# Side-chain swaps in a minibinder for glutathione S-transferase

The target is a glutathione S-transferase from Albimonas, or possibly one domain of it. The site spans parts of its helices, strands and loops, and offers a mixture of nonpolar surface, charged side chains and exposed backbone.

Target sequence: MMKLRHAAASPFVRKVMVLLHETGQLEKVELENGSTSPLDPNPGNLAVNPLGKIPCLVTEAGAPIYDSRVITRYLDTLHEGTRLYPEGEALWPALVMEATGDAMMEAGVGIIYERRLREEAKRSEAWMAAQRGKIAQAMDKLESARFPEALDMGQVSVACALGYLDFRFPEWDWRSGRGSLAAWAKRMERRASFQSTAPA

Starting minibinder, 83 residues: SDEEADEEDDELERRLLRELAAARADPDGDEAEIRRLNVELRRVYARRDLRREGFSPERIKKIVDVMYPRPDGANGDDDIVNQ

The two are predicted to dock like this:
Amino acid sequence: MMKLRHAAASPFVRKVMVLLHETGQLEKVELENGSTSPLDPNPGNLAVNPLGKIPCLVTEAGAPIYDSRVITRYLDTLHEGTRLYPEGEALWPALVMEATGDAMMEAGVGIIYERRLREEAKRSEAWMAAQRGKIAQAMDKLESARFPEALDMGQVSVACALGYLDFRFPEWDWRSGRGSLAAWAKRMERRASFQSTAPA
Amino acid sequence: SDEEADEEDDELERRLLRELAAARADPDGDEAEIRRLNVELRRVYARRDLRREGFSPERIKKIVDVMYPRPDGANGDDDIVNQ
Repeated sequence: MMKLRHAAASPFVRKVMVLLHETGQLEKVELENGSTSPLDPNPGNLAVNPLGKIPCLVTEAGAPIYDSRVITRYLDTLHEGTRLYPEGEALWPALVMEATGDAMMEAGVGIIYERRLREEAKRSEAWMAAQRGKIAQAMDKLESARFPEALDMGQVSVACALGYLDFRFPEWDWRSGRGSLAAWAKRMERRASFQSTAPA
Repeated sequence: SDEEADEEDDELERRLLRELAAARADPDGDEAEIRRLNVELRRVYARRDLRREGFSPERIKKIVDVMYPRPDGANGDDDIVNQ
């Protein structure tokens, strides 16, 4: 049985969990508590990934796989259903969208770390505003985007990013002025895979 | 039985939603209590989903305890950048 270092609040872990659900692979993976902090790394995570970050996957053969993009690529090769990484020319837009969602999550996590781990007098409001601006610019572009009908990993990444914003930044009114993106996000949130993996 | 477990979780969900709404409406609301209630609600949704996926009660308990651990006073710094 494969093993996954997991934490409920991690949007990158959620990407893996959504793929496992969508591809019927939940039963093949044992979840392990990977709760951690950048200032106090979990030793169990360090035993798998020298950077101490989550998610981390250990294959049945004992091989470590990280980060989330490598994990989801690997797991997508192990099932017989429709791949979340499309073949051919459709791959590249899906990968760009995955990178977009990943970067949105990264920026959001960065703001949370500045708020929580930096002494208040030393926090950079300008840096946090710049991170929020990156997220806003990404969402403005996504408002005009056409999302494929078939689920792909780019869509999973963006949906996880938006769910993370709702979780950590509920006071941000990102839906105002972004009706197309908001409607799409609502449809994604109705999937069983998203319903059962929401951050907490 | 799975049917009995679903009925218990349905009743628990209704109670948790009422309590969460009340806690959020309170201007002096306790953020730790809101977080605890939300975790319990997520555990209900996860259990329901795993039963539909055919997992045994024993395995559901193990999975849910890792997916949505009950707060024990540890802070919520589990977001870790994907690098």

All structures and binding outcomes here come from computation, and none is measured. Each trial makes swaps in the binder and compares the variant with the template, the leading design at that point.

## Trial 1: E53Q and M67Q

The swaps E53Q and M67Q are together predicted to improve binding. In the binder's second helix, E53 only grazes target H21, whereas Q53 hydrogen-bonds to it, although binder D49 loses its packing against that histidine. In the third helix, M67 rests against target H6, M17 and L31. Q67 keeps only H6 of these but adds a hydrogen bond to the backbone of target S196. The new bonds plausibly outweigh the lost packing, though neither swap can be credited alone. Both enter the template.

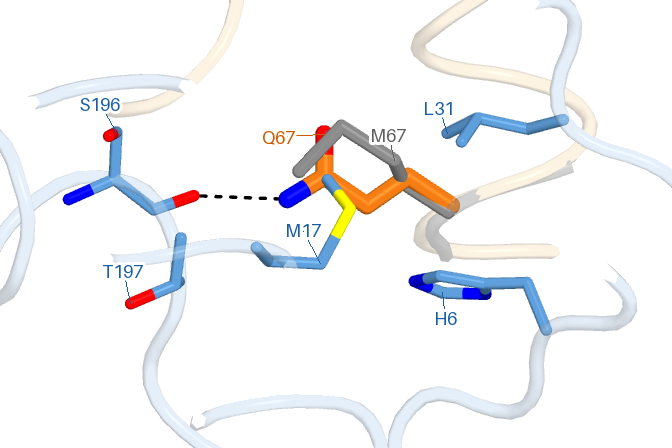
M67Q beside target H6, M17, L31, S196 and T197, with the old side chain gray, the new one orange and target residues blue. Dashes in these pictures mark polar contacts in a single prediction; the text goes by what most predictions agree on, which may be fewer bonds.

## Trial 2: V66G and Y68L

With V66G and Y68L, the design underperforms badly in silico. In the template, V66 of the third helix lies against target L31 and E32. Y68, in the following loop, contacts target A8, T197, A198 and A200 and hydrogen-bonds to the backbone of S196 and A198. The variant cannot be placed reliably on the target. Glycine has no side chain and leucine has neither ring nor hydroxyl, so either loss could be responsible. The template stands.

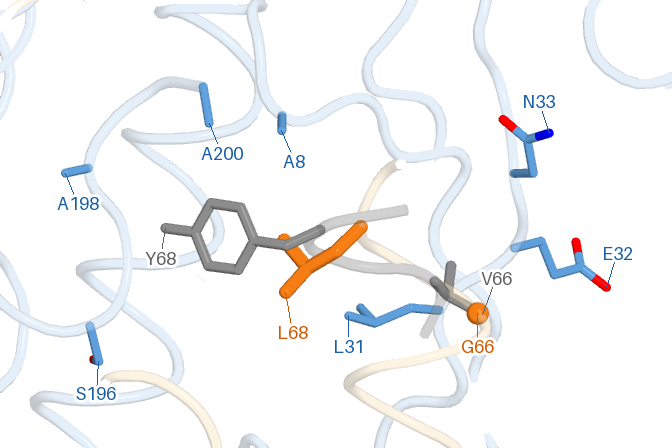
Y68L and V66G, overlaid on the template's pose, near target A8, L31, E32, N33, S196, A198 and A200.

## Trial 3: F55V and D79N

F55V with D79N is predicted to impair binding. The binder's loop residue F55 covers target L26 and E27, while the smaller valine only brushes E27. In the binder's tail, D79 hydrogen-bonds to target S35 and, through its backbone, to R168, but N79 merely skims R116. Binder Y45 gains contacts with target Q195 and S196, while D49 loses its packing on S196 and Q53 shifts its bond to the backbone of H21. The gains apparently fall short of the losses, and neither swap is kept.

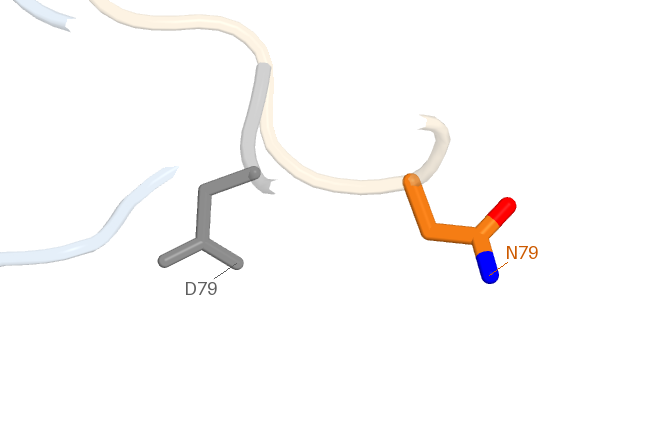
D79N, with the old binder overlaid on the new pose and no target residue near enough to draw.

## Trial 4: R59Q and Q83T

Combining R59Q and Q83T is predicted to impair binding severely. R59, in the binder's third helix, lightly touches target M1, L26, E27 and V29, and the terminal Q83 leans on target F12 and K53. Both replacements are shorter, and one removes a positive charge. No dependable bound structure emerges to show which matters, and both are discarded.

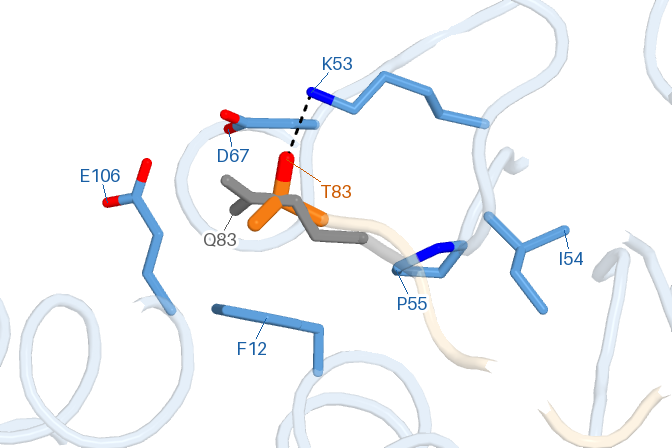
Q83T among target F12, K53, I54, P55, D67 and E106.

## Trial 5: R42Y and Q67S

The variant carrying R42Y and Q67S underperforms the template by a wide margin in silico. R42, in the binder's second helix, lies against target A198, and Q67 reaches both target H6 and the S196 backbone. Serine is probably too short to span that gap, while tyrosine puts a rigid ring in place of a flexible, charged chain. The variant's placement is too uncertain to separate these explanations, and the template is retained.

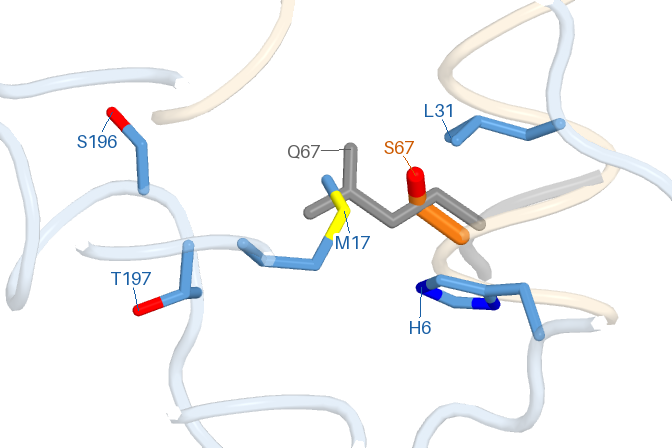
Q67S near target H6, M17, L31, S196 and T197.

## Trial 6: R59H and D78G

A large drop in predicted binding follows R59H and D78G. Histidine lacks the reach and steady charge of binder R59. In the tail, glycine removes the salt bridges from D78 to target R116 and R168 and makes the chain more flexible. The model finds no convincing arrangement for the complex. Since position 59 changes too, this does not establish a need for an acid at 78. Neither swap carries forward.

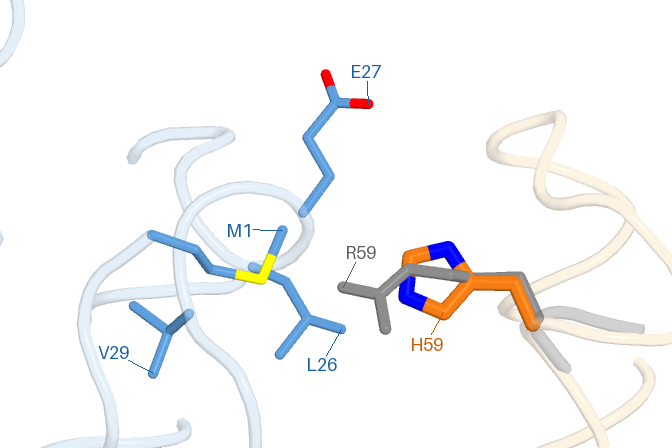
R59H beside target M1, L26, E27 and V29.

## Trial 7: V39L and N82Q

V39L and N82Q together underperform in silico. At position 39, in the binder's second helix, valine and leucine both just brush target A200. The clearer difference is in the tail, where N82 sits against target Y113 and hydrogen-bonds to it through both side chain and backbone. Q82 retains only the backbone bond. Its extra methylene may push the amide out of position, although V39L could also contribute. The template is unchanged.

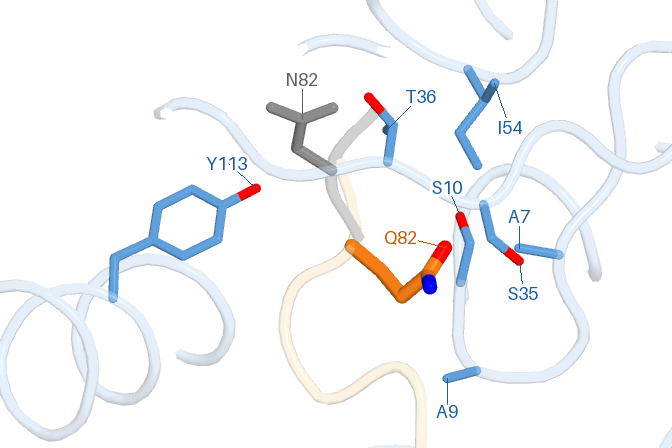
N82Q among target A7, A9, S10, S35, T36, I54 and Y113.

## Trial 8: R59Y

R59Y alone is predicted to impair binding sharply. The light contacts of binder R59 with target M1, L26, E27 and V29 hardly explain why the variant has no reliable bound position. Arginine's length and positive charge near target E27 may matter, an inference that also fits the glutamine and histidine variants. R59 stays.

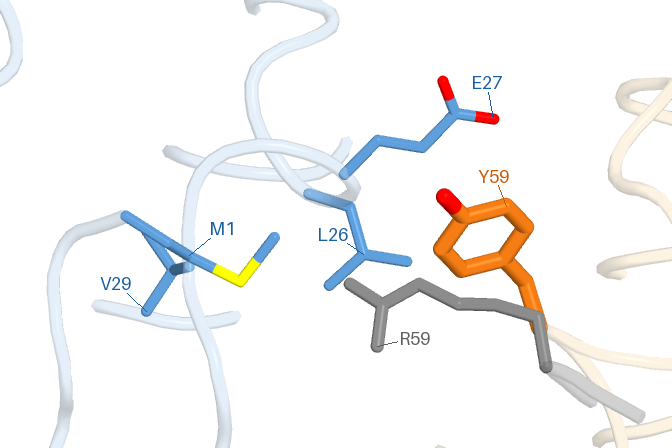
R59Y beside target M1, L26, E27 and V29.

## Trial 9: V66N

On its own, V66N makes the design underperform greatly in silico. Binder V66 supplies a compact nonpolar surface to the target strand at L31 and E32. Asparagine is similar in size but polar, and burying its amide without hydrogen-bond partners would be costly. That may explain why the variant cannot be positioned with confidence. The template keeps valine.

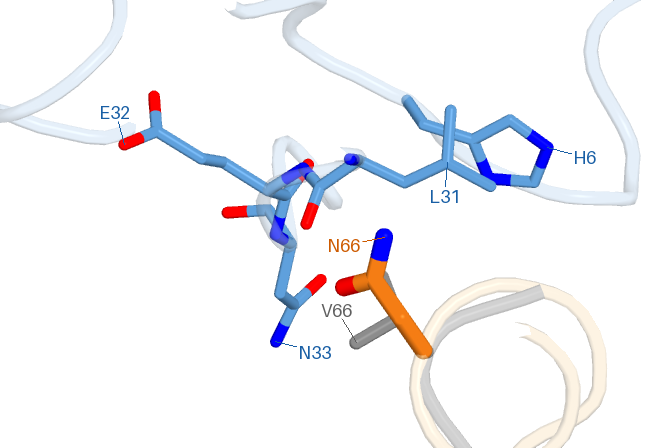
V66N, overlaid on the template's pose, near target H6, L31, E32 and N33.

## Trial 10: D49E and Y68F

The pair D49E and Y68F is predicted to impair binding heavily. Binder D49 hydrogen-bonds to target H21 and rests against S196, and glutamate extends that acid by one carbon. Phenylalanine preserves the ring of binder Y68 but lacks the hydroxyl needed to bond to the target backbone at S196 and A198. Either modest change could upset precise geometry, and no trustworthy complex is available to distinguish them. Both are dropped.

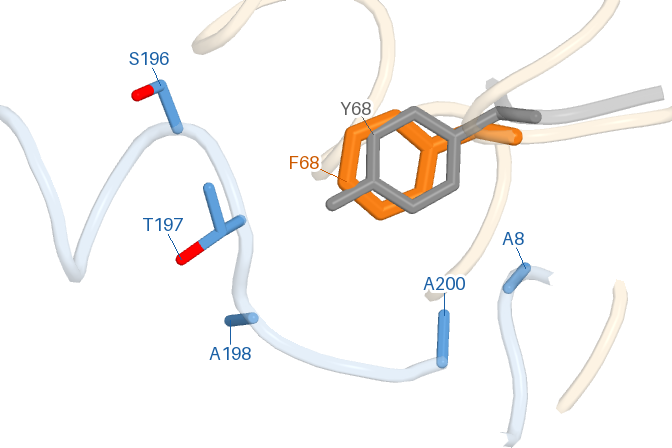
Y68F near target A8, S196, T197, A198 and A200.

## Trial 11: K62M and V66I

With K62M and V66I, the variant strongly underperforms in silico. K62, in the binder's third helix, forms a salt bridge with target E30 that neutral methionine cannot make. Isoleucine keeps position 66 nonpolar but may crowd target L31 and E32. The binding arrangement becomes uncertain, so lost charge and added bulk both remain possible causes. The template stays as it is.

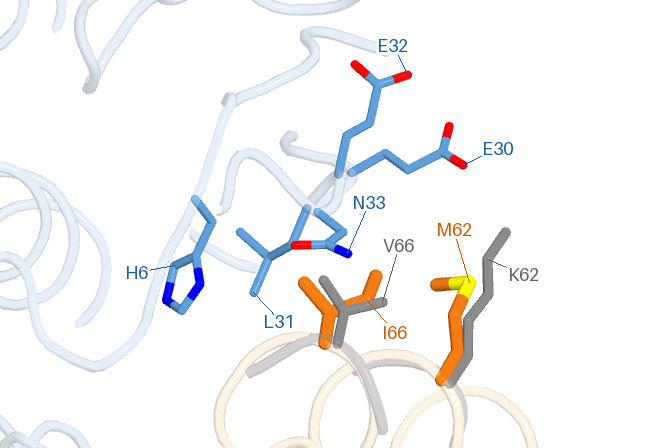
V66I and K62M, overlaid on the template's pose, near target H6, E30, L31, E32 and N33.

## Trial 12: Y45F and F55I

Y45F plus F55I is predicted to impair binding drastically, leaving no credible docked structure. Y45, in the binder's second helix, has only a glancing contact with target Q195, while F55 lies across L26 and E27. As with valine earlier, a branched side chain at 55 may be a poor substitute for a broad ring, though neither swap is tested alone. This pair is set aside.

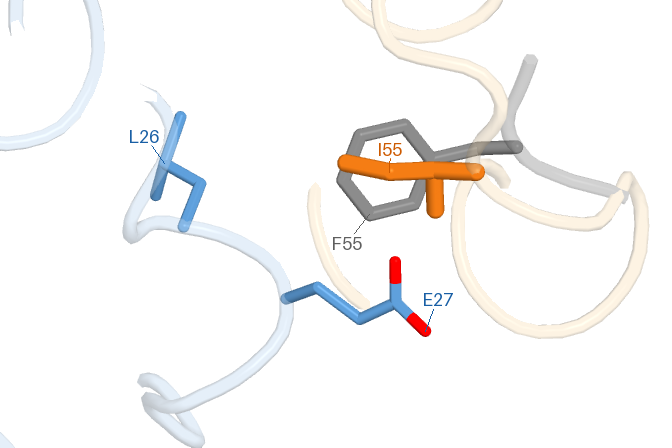
F55I beside target L26 and E27.

## Trial 13: L17E

The single swap L17E outperforms the template in silico. Position 17 lies in the binder's first helix, and neither leucine nor glutamate there makes a lasting contact with the target. The contacts therefore do not explain the gain, which may be an indirect effect on the binder's fold or charge. E17 joins the template.

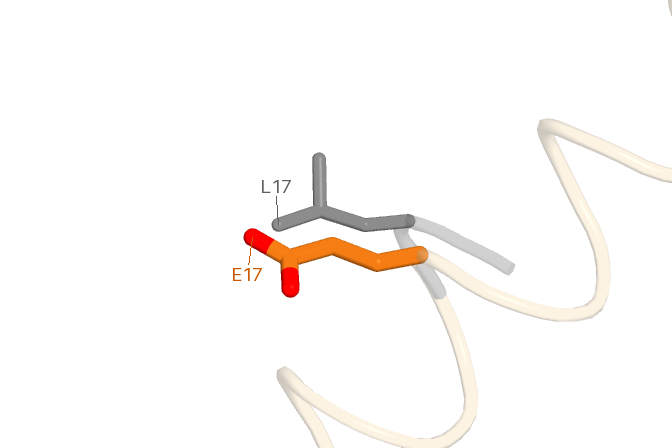
L17E, with no target residue near enough to draw.

## Trial 14: D6N and D78R

D6N together with D78R is predicted to improve binding. Position 6, in the binder's first helix, has no persistent target contact before or after. In the current template, D78 no longer shows its earlier salt bridges and only grazes target S35, T36 and R168. R78 forms a salt bridge with target D40 and a hydrogen bond to its backbone. This new attachment is the likelier source of the gain, although D6N cannot be excluded. Both swaps carry forward.

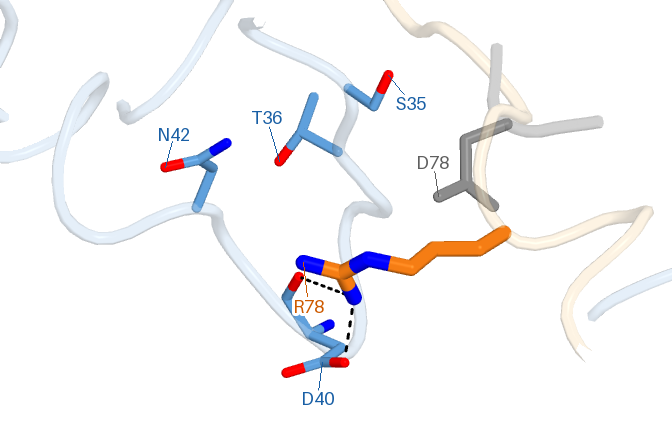
D78R near target S35, T36, D40 and N42.

## Trial 15: R48L and Y68W

R48L and Y68W produce a design that underperforms steeply in silico. R48, in the binder's second helix, has no consistent target partner. Y68 fits against target A8, A198 and A200 while bonding to the backbone of S196 and A198. Tryptophan is bulkier and, like leucine and phenylalanine, has no hydroxyl. This could explain the absence of a well-defined complex, but an indirect effect of R48L is also possible. Neither is adopted.

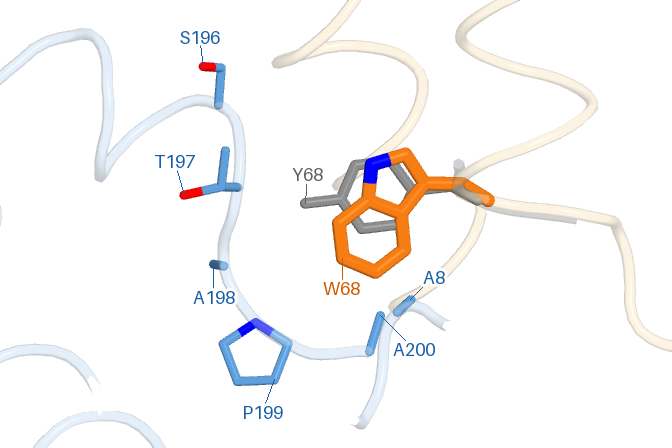
Y68W, overlaid on the template's pose, near target A8, S196, T197, A198, P199 and A200.

## The resulting design

The best design comes from trial 14 and carries D6N, L17E, E53Q, M67Q and D78R. It far outperforms the starting design in silico, and its interface is predicted with confidence.

Final sequence: SDEEANEEDDELERRLERELAAARADPDGDEAEIRRLNVELRRVYARRDLRRQGFSPERIKKIVDVQYPRPDGANGDRDIVNQ

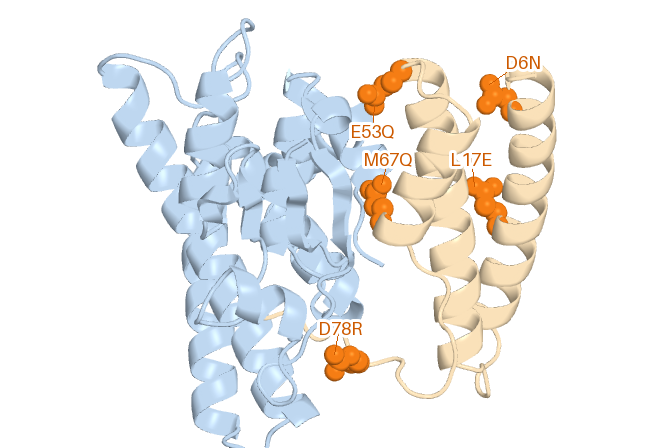
The final complex, with the target pale blue, the binder pale orange and side chains that differ from the start as orange spheres.

## What this target wants from a binder

Along the target strand from V29 to E32, the predictions favor arginine at binder position 59, which bonds to the V29 backbone in the final model, and compact, nonpolar valine at 66. Single swaps support both choices.

The other interface preferences rest on paired swaps and are less certain. The predictions favor tyrosine at binder 68 and glutamine at 67 for the exposed target backbone around S196. They favor aspartate at 49 and glutamine at 53 for target H21, phenylalanine at 55 for target L26 and E27, and lysine at 62 for target E30. In the tail, they favor arginine at 78 for target D40, aspartate at 79 for target S35, and asparagine at 82 for target Y113.

The swaps to avoid are those that remove the hydroxyl at binder 68, the ring at 55 or the arginine at 59, or that change the size or polarity of 66. At these positions, even chemically similar replacements appear only in designs predicted to bind less well.